A surface made mostly of amides and charged side chains gives an antibody little grease to bury. These groups are already comfortable in water, so a binder has to offer them well-placed partners in exchange. That was the problem at this site on an NTP pyrophosphohydrolase MazG-like domain-containing protein from Staphylococcaceae.

Target sequence: MTNTLNQLVKAVEEWSIDKGLHNGNSFTQYAKSSEEMGEIAAALCRNDIDALRDGIGDVIVTLVILAQQNNMTLYECLEQAYGEIKDRKGVMSKDGSFIKEADLKE

Starting antibody Fv, heavy and light variable domains: VH: EVQLVESGGGLVQPGGSLRLSCAASGFTITNYEMHWVRQAPGKGLEWVASIRGRRGYTSYADSVKGRFTISADTSKNTAYLQMNSLRAEDTAVYYCARGGSLGGLIPNTYGALDYWGQGTLVTVSS VL: DIQMTQSPSSLSASVGDRVTITCRASQSDYYIVAWYQQKPGKAPKLLIYSTKYLFSGVPSRFSGSRSGTDFTLTISSLQPEDFATYYCQQRSSEGPVYTFGQGTKVEIK

Structure prediction before any mutation:
């Protein structure tokens, strides 16, 4: 049976609760997220697609747990973030970063 | 010691308004999600509203949306429920309750309401 | 407006009995449950949070578990002070919406 993204996020949340990770220290959890971001950078430098896929997934898992430690869900966080960006205007820079319209006037 | 004390209940006519207060002590309300839960006489518990964080992120049950407003005054460590356009079915004991912690406080009672006040009765009757 | 379905609505038991109360959540939308005890004229008290974790000061005869979409509160050996109404409660995974079951009254036989 193929899981939807929502089903996978719920499975991670349930796993976290079962292991008690949702009650952990948020600054420690932030440090784990930063470590996983570092692994992503290493994978990019090596052009290692398998490691990159794993790293992206691992960062998401750490963020799900961090949200729980603050009495929220990943869904709530994404809903807020998307609400801010859905009508945002801007352009892509020549090196691939998004520049908000407000920042273009420099 | 964690304590929650509700006040402001009373008798009000349909269509009227009432403001409930929940004075908190033993913790800082901006570090927790704060809730109102009501119980009609002889009935079960019904969640009403929640507020969290300094920016006041709020959520409401469908039955009260548009009529009730939850708020907080951090300087008084007090949460409020402004109830407008009251109906007979709003008659209940209203409890203030503390939800899960924010900012990585341990232990976190994630998704639960750990401490409750004793409630204040609201009666909506002609 | 969807409520948790508790069963039974009431039960009679004797001191020392093992008591179980079941709460069924809607399928994919709910994954954790809290349990509360309420005595007449009093506010509810938290017993179990996050399905299985005992709240501070709650006796160890209380426990919570899950099997599929069924959540269970168990009192291993009922005591005189345990005669009360019990509620399950969940929080939606997609937003901060809280829902209580209708309650289960535990009475002395």

Every structure here, like every gain, loss or tie in binding, was computed rather than measured. Numbering runs sequentially along each chain, without an antibody scheme.

At the start, heavy CDR-H3 lay against target N23 to N25 and Q68 to N71. Light CDR-L1 and CDR-L2 covered the helix bearing target K10, E14 and I17 and the loop after it, while CDR-L3 reached target N6, N71, T73, Y75 and E76. A script chose the mutations, and each variant was built on and compared with the current lead, the best design up to that point.

The model suggested that N to D at heavy position 108, with Y to Q at light position 53, left affinity far lower than before. Heavy N108 had hydrogen-bonded to the backbone of target Q68 and Q69, and light Y53 had bonded to the backbone of target I17, D18 and G20 while resting against I17 and H22. The variant could not be placed reliably on the target. Aspartate lacks asparagine's hydrogen-bond donor and glutamine lacks tyrosine's ring, so either could have been responsible.

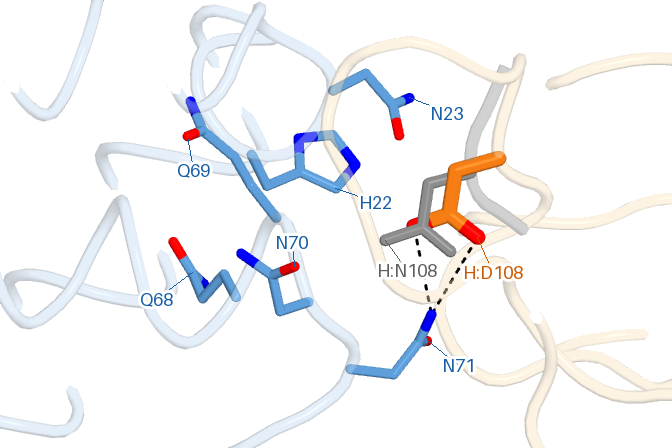
N to D at heavy position 108, with the old side chain gray, the new one orange and target residues, including N23, Q68 and Q69, blue. The close-ups each come from a single predicted structure, whose polar contacts are dashed; the text goes by what most predictions agree on, which may be fewer bonds.

Predicted binding after S to H at heavy position 101 and R to F at light position 91 was sharply reduced. The serine had only grazed target Q69 to N71, but the arginine had hydrogen-bonded to target N71 and formed a salt bridge with E76. No trustworthy complex emerged. Phenylalanine can make neither interaction, which makes it the likelier culprit, though the two mutations were not separated.

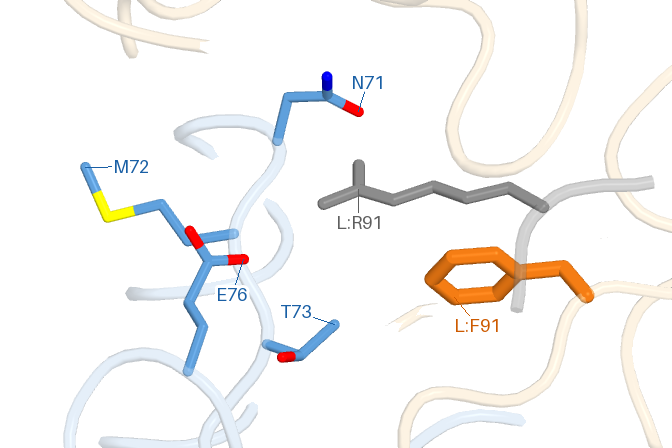
R to F at light position 91, beside target N71, M72, T73 and E76.

With L to K at heavy position 102 and Y to E at light position 98 swapped in, the antibody ended up a much weaker predicted binder, with no dependable binding mode. Both original residues had merely brushed target N71, the leucine also N70, so lost contacts explain little. The new charges may have disturbed the antibody's own loop packing.

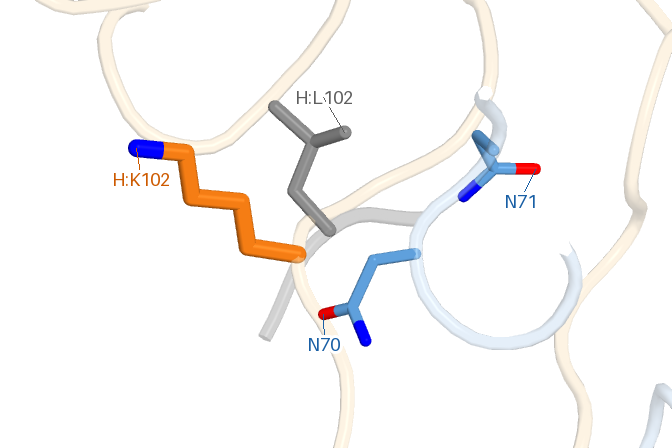
L to K at heavy position 102, near target N70 and N71.

It seemed that S to N at heavy position 101 and S to R at light position 93, placed together in the current lead, were favorable to modelled binding. Heavy 101 stayed at the fringe of the interface. Light R93 kept the serine's backbone hydrogen bond to target T73 and added a hydrogen bond to N6, packing against K10 and a salt bridge with E13. That long, charged reach plausibly outweighed losses elsewhere, including the bridge from light D29 to target K10. Both mutations were carried forward in the new lead.

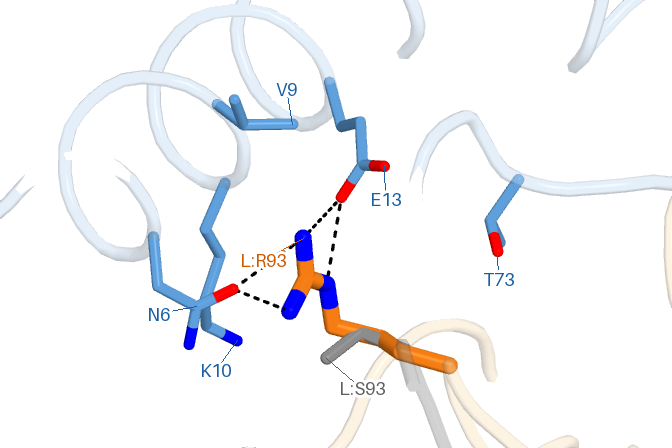
S to R at light position 93, with target N6, K10, E13 and T73.

Engineered into the current lead, G to V at heavy position 100 loosened predicted binding. Valine settled against target N71, which glycine had hardly reached, and heavy L105 picked up target F27. However, heavy I106 came away from target G24 and N25, and light Y49 lost its hydrogen bond to target N23. A branched side chain in place of flexible glycine may have reshaped CDR-H3.

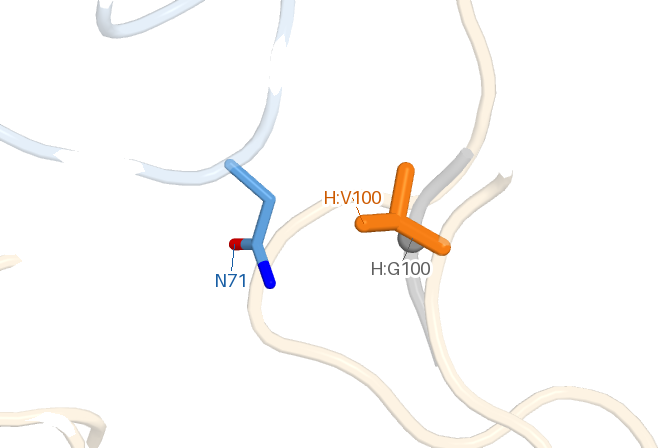
G to V at heavy position 100, next to target N71.

The model suggested that Y to N at light position 31 and R to N at light position 93 left affinity far lower. Light N93 still reached target N6, K10 and T73, but the salt bridge to E13 was gone. Light Y31 had also leaned on target E13 in the current lead, whereas its replacement lay against E14. Taking both partners from E13 may have been the main cost, and new contacts from heavy Y57 to target E76 and E79 did not compensate.

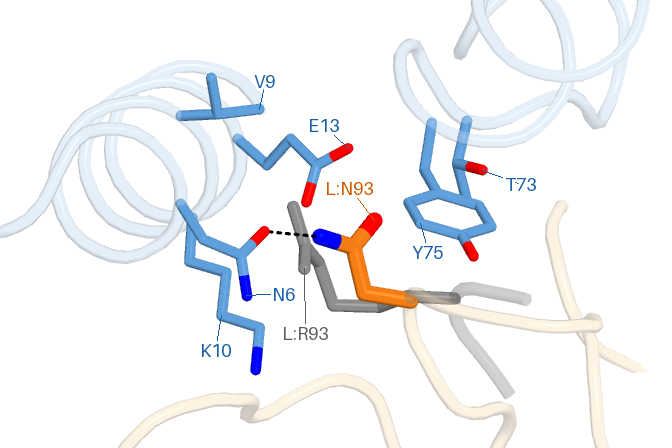
R to N at light position 93, among target N6, K10, E13 and T73.

After G to L at heavy position 100 and I to W at light position 32, computed binding fell steeply, and the model could not settle on a complex. Light I32 had sat against target I17, one of the site's few hydrophobic side chains. Tryptophan may have been too bulky there, while leucine, like valine before it, filled a position that seemed to favor glycine.

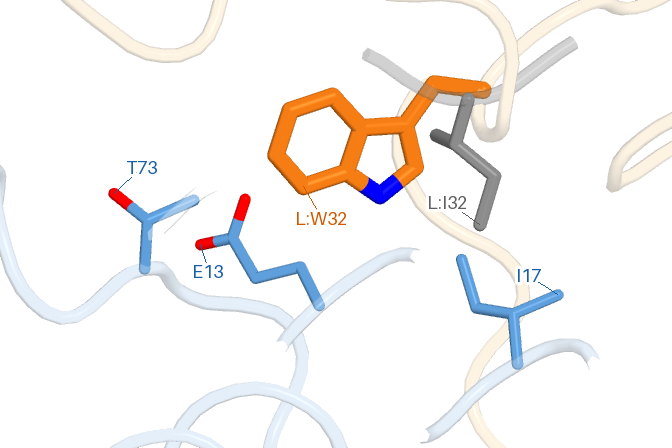
I to W at light position 32, with target E13, I17 and T73.

Swapping in R to T at light position 93 alone gave a weaker predicted binder. Threonine kept the backbone hydrogen bond to target T73, which needs no particular side chain, but lost N6, K10 and E13. Light D29 regained its bridge to target K10 without making up the difference. This single mutation was the cleanest evidence that the arginine itself mattered.

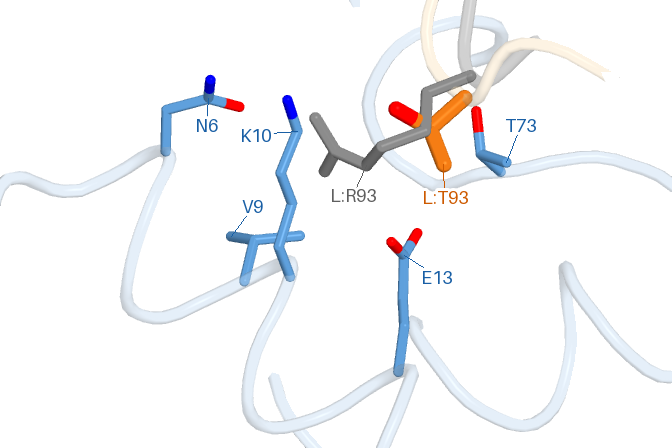
R to T at light position 93, facing target N6, K10, E13 and T73.

It seemed that Y to H at light position 31 and R to Q at light position 91 were strongly unfavorable to modelled binding. The tyrosine had lain against target E13, and the arginine had held the backbone of target N71 and the carboxylate of E76. Shorter, neutral glutamine cannot form that salt bridge, but with two mutations and no reliable structure, the cause remained open.

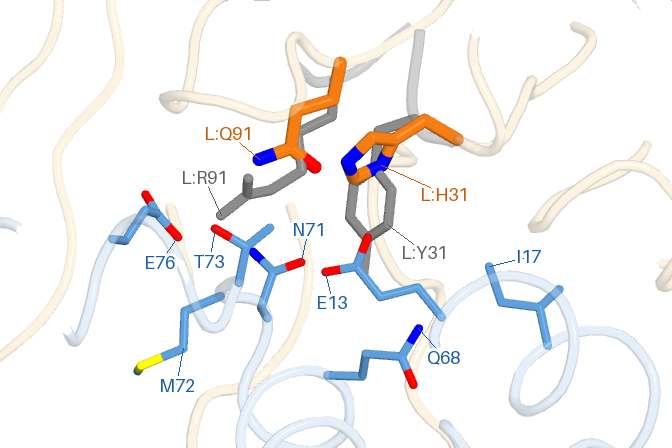
Y to H at light position 31 and R to Q at light position 91, with target E13, I17, N71 and E76.

Built into the current lead, N to S at heavy position 101 and P to D at light position 96 loosened predicted binding. The restored serine skimmed target Q69 to N71 just as asparagine had, and aspartate gave up proline's faint contact with target E76. These small changes do not explain the drop. Losing proline's rigidity or putting an acid near E76 might, though a contribution from heavy N101 could not be excluded.

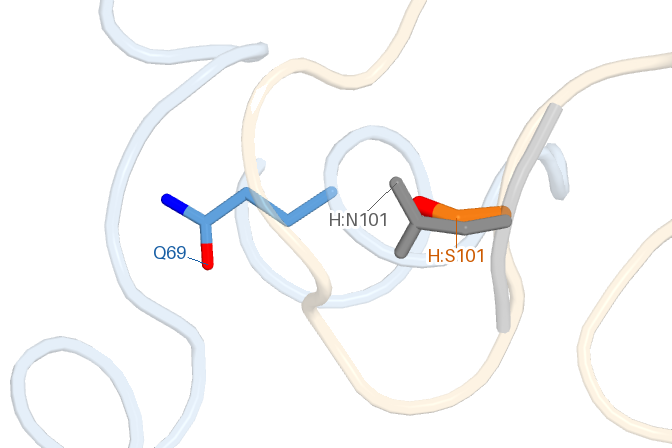
N to S at heavy position 101, near target Q69.

The model suggested that E to T at heavy position 33 and R to S at light position 93 left affinity lower than before. Threonine preserved glutamate's hydrogen bond to target N71, while serine kept only the backbone bond to target T73. The resemblance to threonine at light 93 pointed to the missing arginine, although the heavy mutation may have contributed.

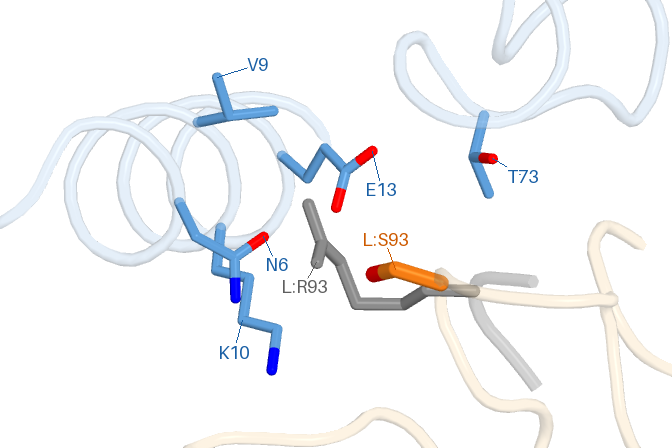
R to S at light position 93, alongside target N6, K10, E13 and T73.

Predicted binding after Y to L at heavy position 110 was about unchanged. Leucine nestled against target H22, Q68 and N71 as tyrosine had, although heavy I106 lost touch with target G24 and N25. Nonpolar bulk apparently sufficed here, without a ring or hydroxyl. The current lead kept its tyrosine.

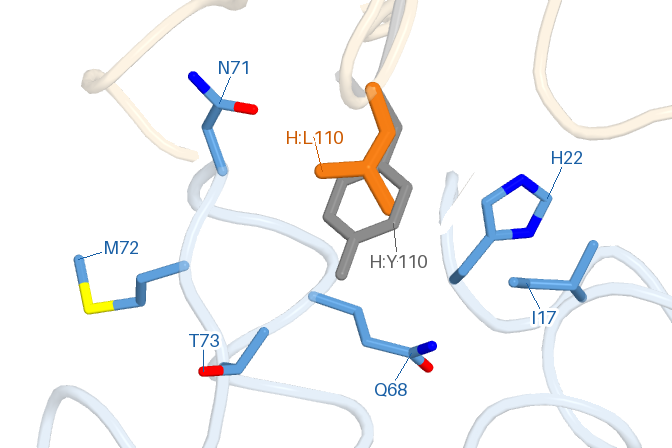
Y to L at heavy position 110, among target I17, H22, Q68 and N71.

With Y to K at heavy position 110 and Y to V at light position 98, the antibody ended up a far weaker predicted binder that could not be docked with confidence. Lysine brought a charge to the spot between target H22, Q68 and N71, where leucine had been tolerated, and burying it may have been costly. Light Y98 had little contact with the target, but both variants that replaced it fared badly, so it may have supported the surrounding loops.

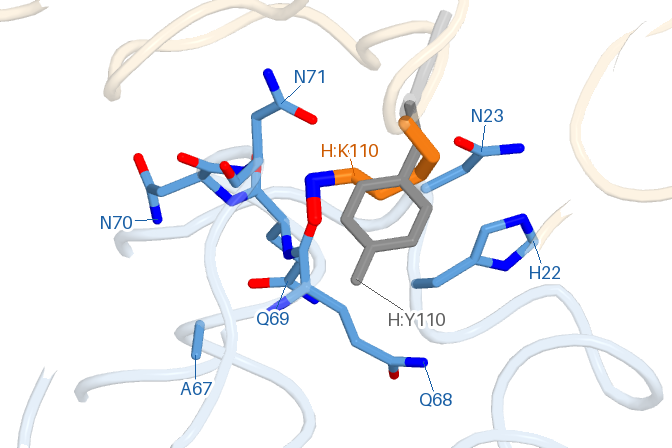
Y to K at heavy position 110, with target H22, N23, Q68 and N71.

Placed in the current lead, Y to K at light position 31 and R to N at light position 93 seemed very unfavorable to computed binding. Lysine formed a salt bridge with target E14 in place of the ring's contact with E13. Asparagine lay against target T73 and Y75, without arginine's links to N6, K10 and E13. Once again E13 lost both partners, and a bridge to its neighbor was apparently no substitute.

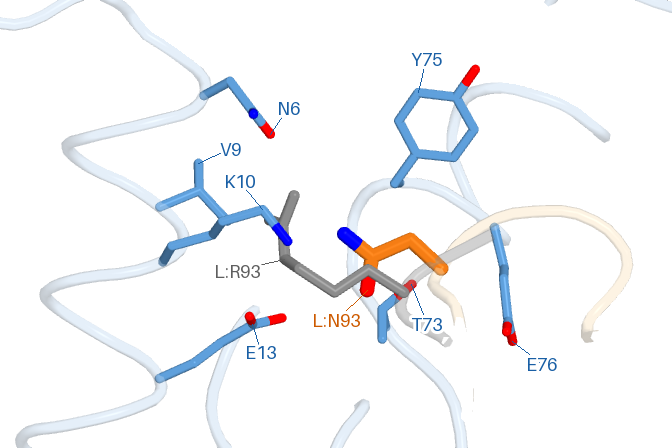
R to N at light position 93, with target N6, E13, T73 and Y75.

Engineered into the current lead, E to Y at light position 94 tightened predicted binding. In that lead, glutamate had only rested against target Y75. Tyrosine kept this contact and also hydrogen-bonded to target N6, its ring and hydroxyl plausibly suiting an aromatic neighbor and an amide. Elsewhere, light S28 and Y31 gained contacts with target K10 and heavy Y110 regained target I17, while light I32 lost I17 and heavy N108 lost its bond to target N23. The mutation was kept.

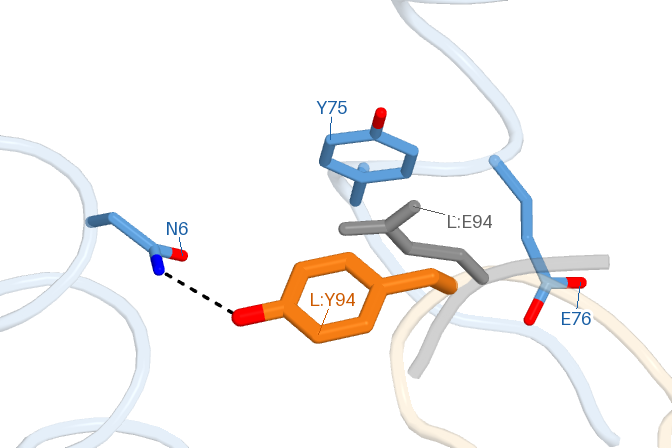
E to Y at light position 94, beside target N6, Y75 and E76.

The best design overall combined S to N at heavy position 101, S to R at light position 93 and E to Y at light position 94. It was predicted to bind far better than the start, with a confidently modelled interface.

Final sequence: VH: EVQLVESGGGLVQPGGSLRLSCAASGFTITNYEMHWVRQAPGKGLEWVASIRGRRGYTSYADSVKGRFTISADTSKNTAYLQMNSLRAEDTAVYYCARGGNLGGLIPNTYGALDYWGQGTLVTVSS VL: DIQMTQSPSSLSASVGDRVTITCRASQSDYYIVAWYQQKPGKAPKLLIYSTKYLFSGVPSRFSGSRSGTDFTLTISSLQPEDFATYYCQQRSRYGPVYTFGQGTKVEIK

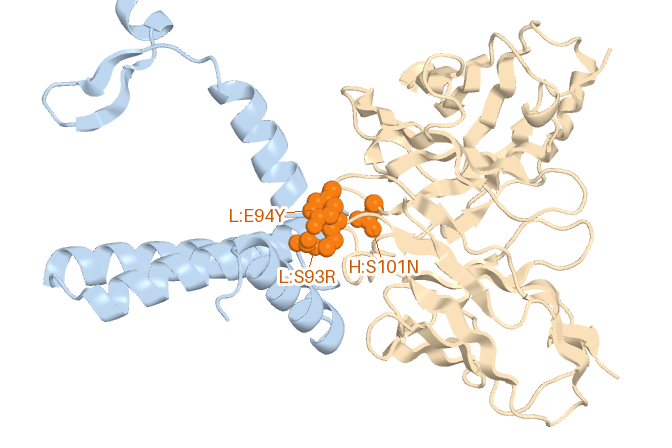
The final complex, with the target pale blue, the antibody pale orange and the side chains that differ from the start as orange spheres.

For this target, the predictions favored long side chains in CDR-L3 that do several jobs at once: arginine at light 93 to span target N6, K10 and E13, and tyrosine at light 94 to join target N6 and Y75. In CDR-H3 they favored glycine at heavy 100 and a sizeable uncharged residue, tyrosine or leucine, at heavy 110. The value of asparagine at heavy 101 was never isolated.

On the weaker evidence of paired mutations, they also favored keeping light R91 for target N71 and E76, light Y31 against the helix around target E13, and heavy N108 and light Y53 as hydrogen-bond partners for the target's backbone. The things to avoid were shortening light 93, adding bulk at heavy 100 and, more tentatively, introducing charges near the target's neutral amides from Q68 to N71.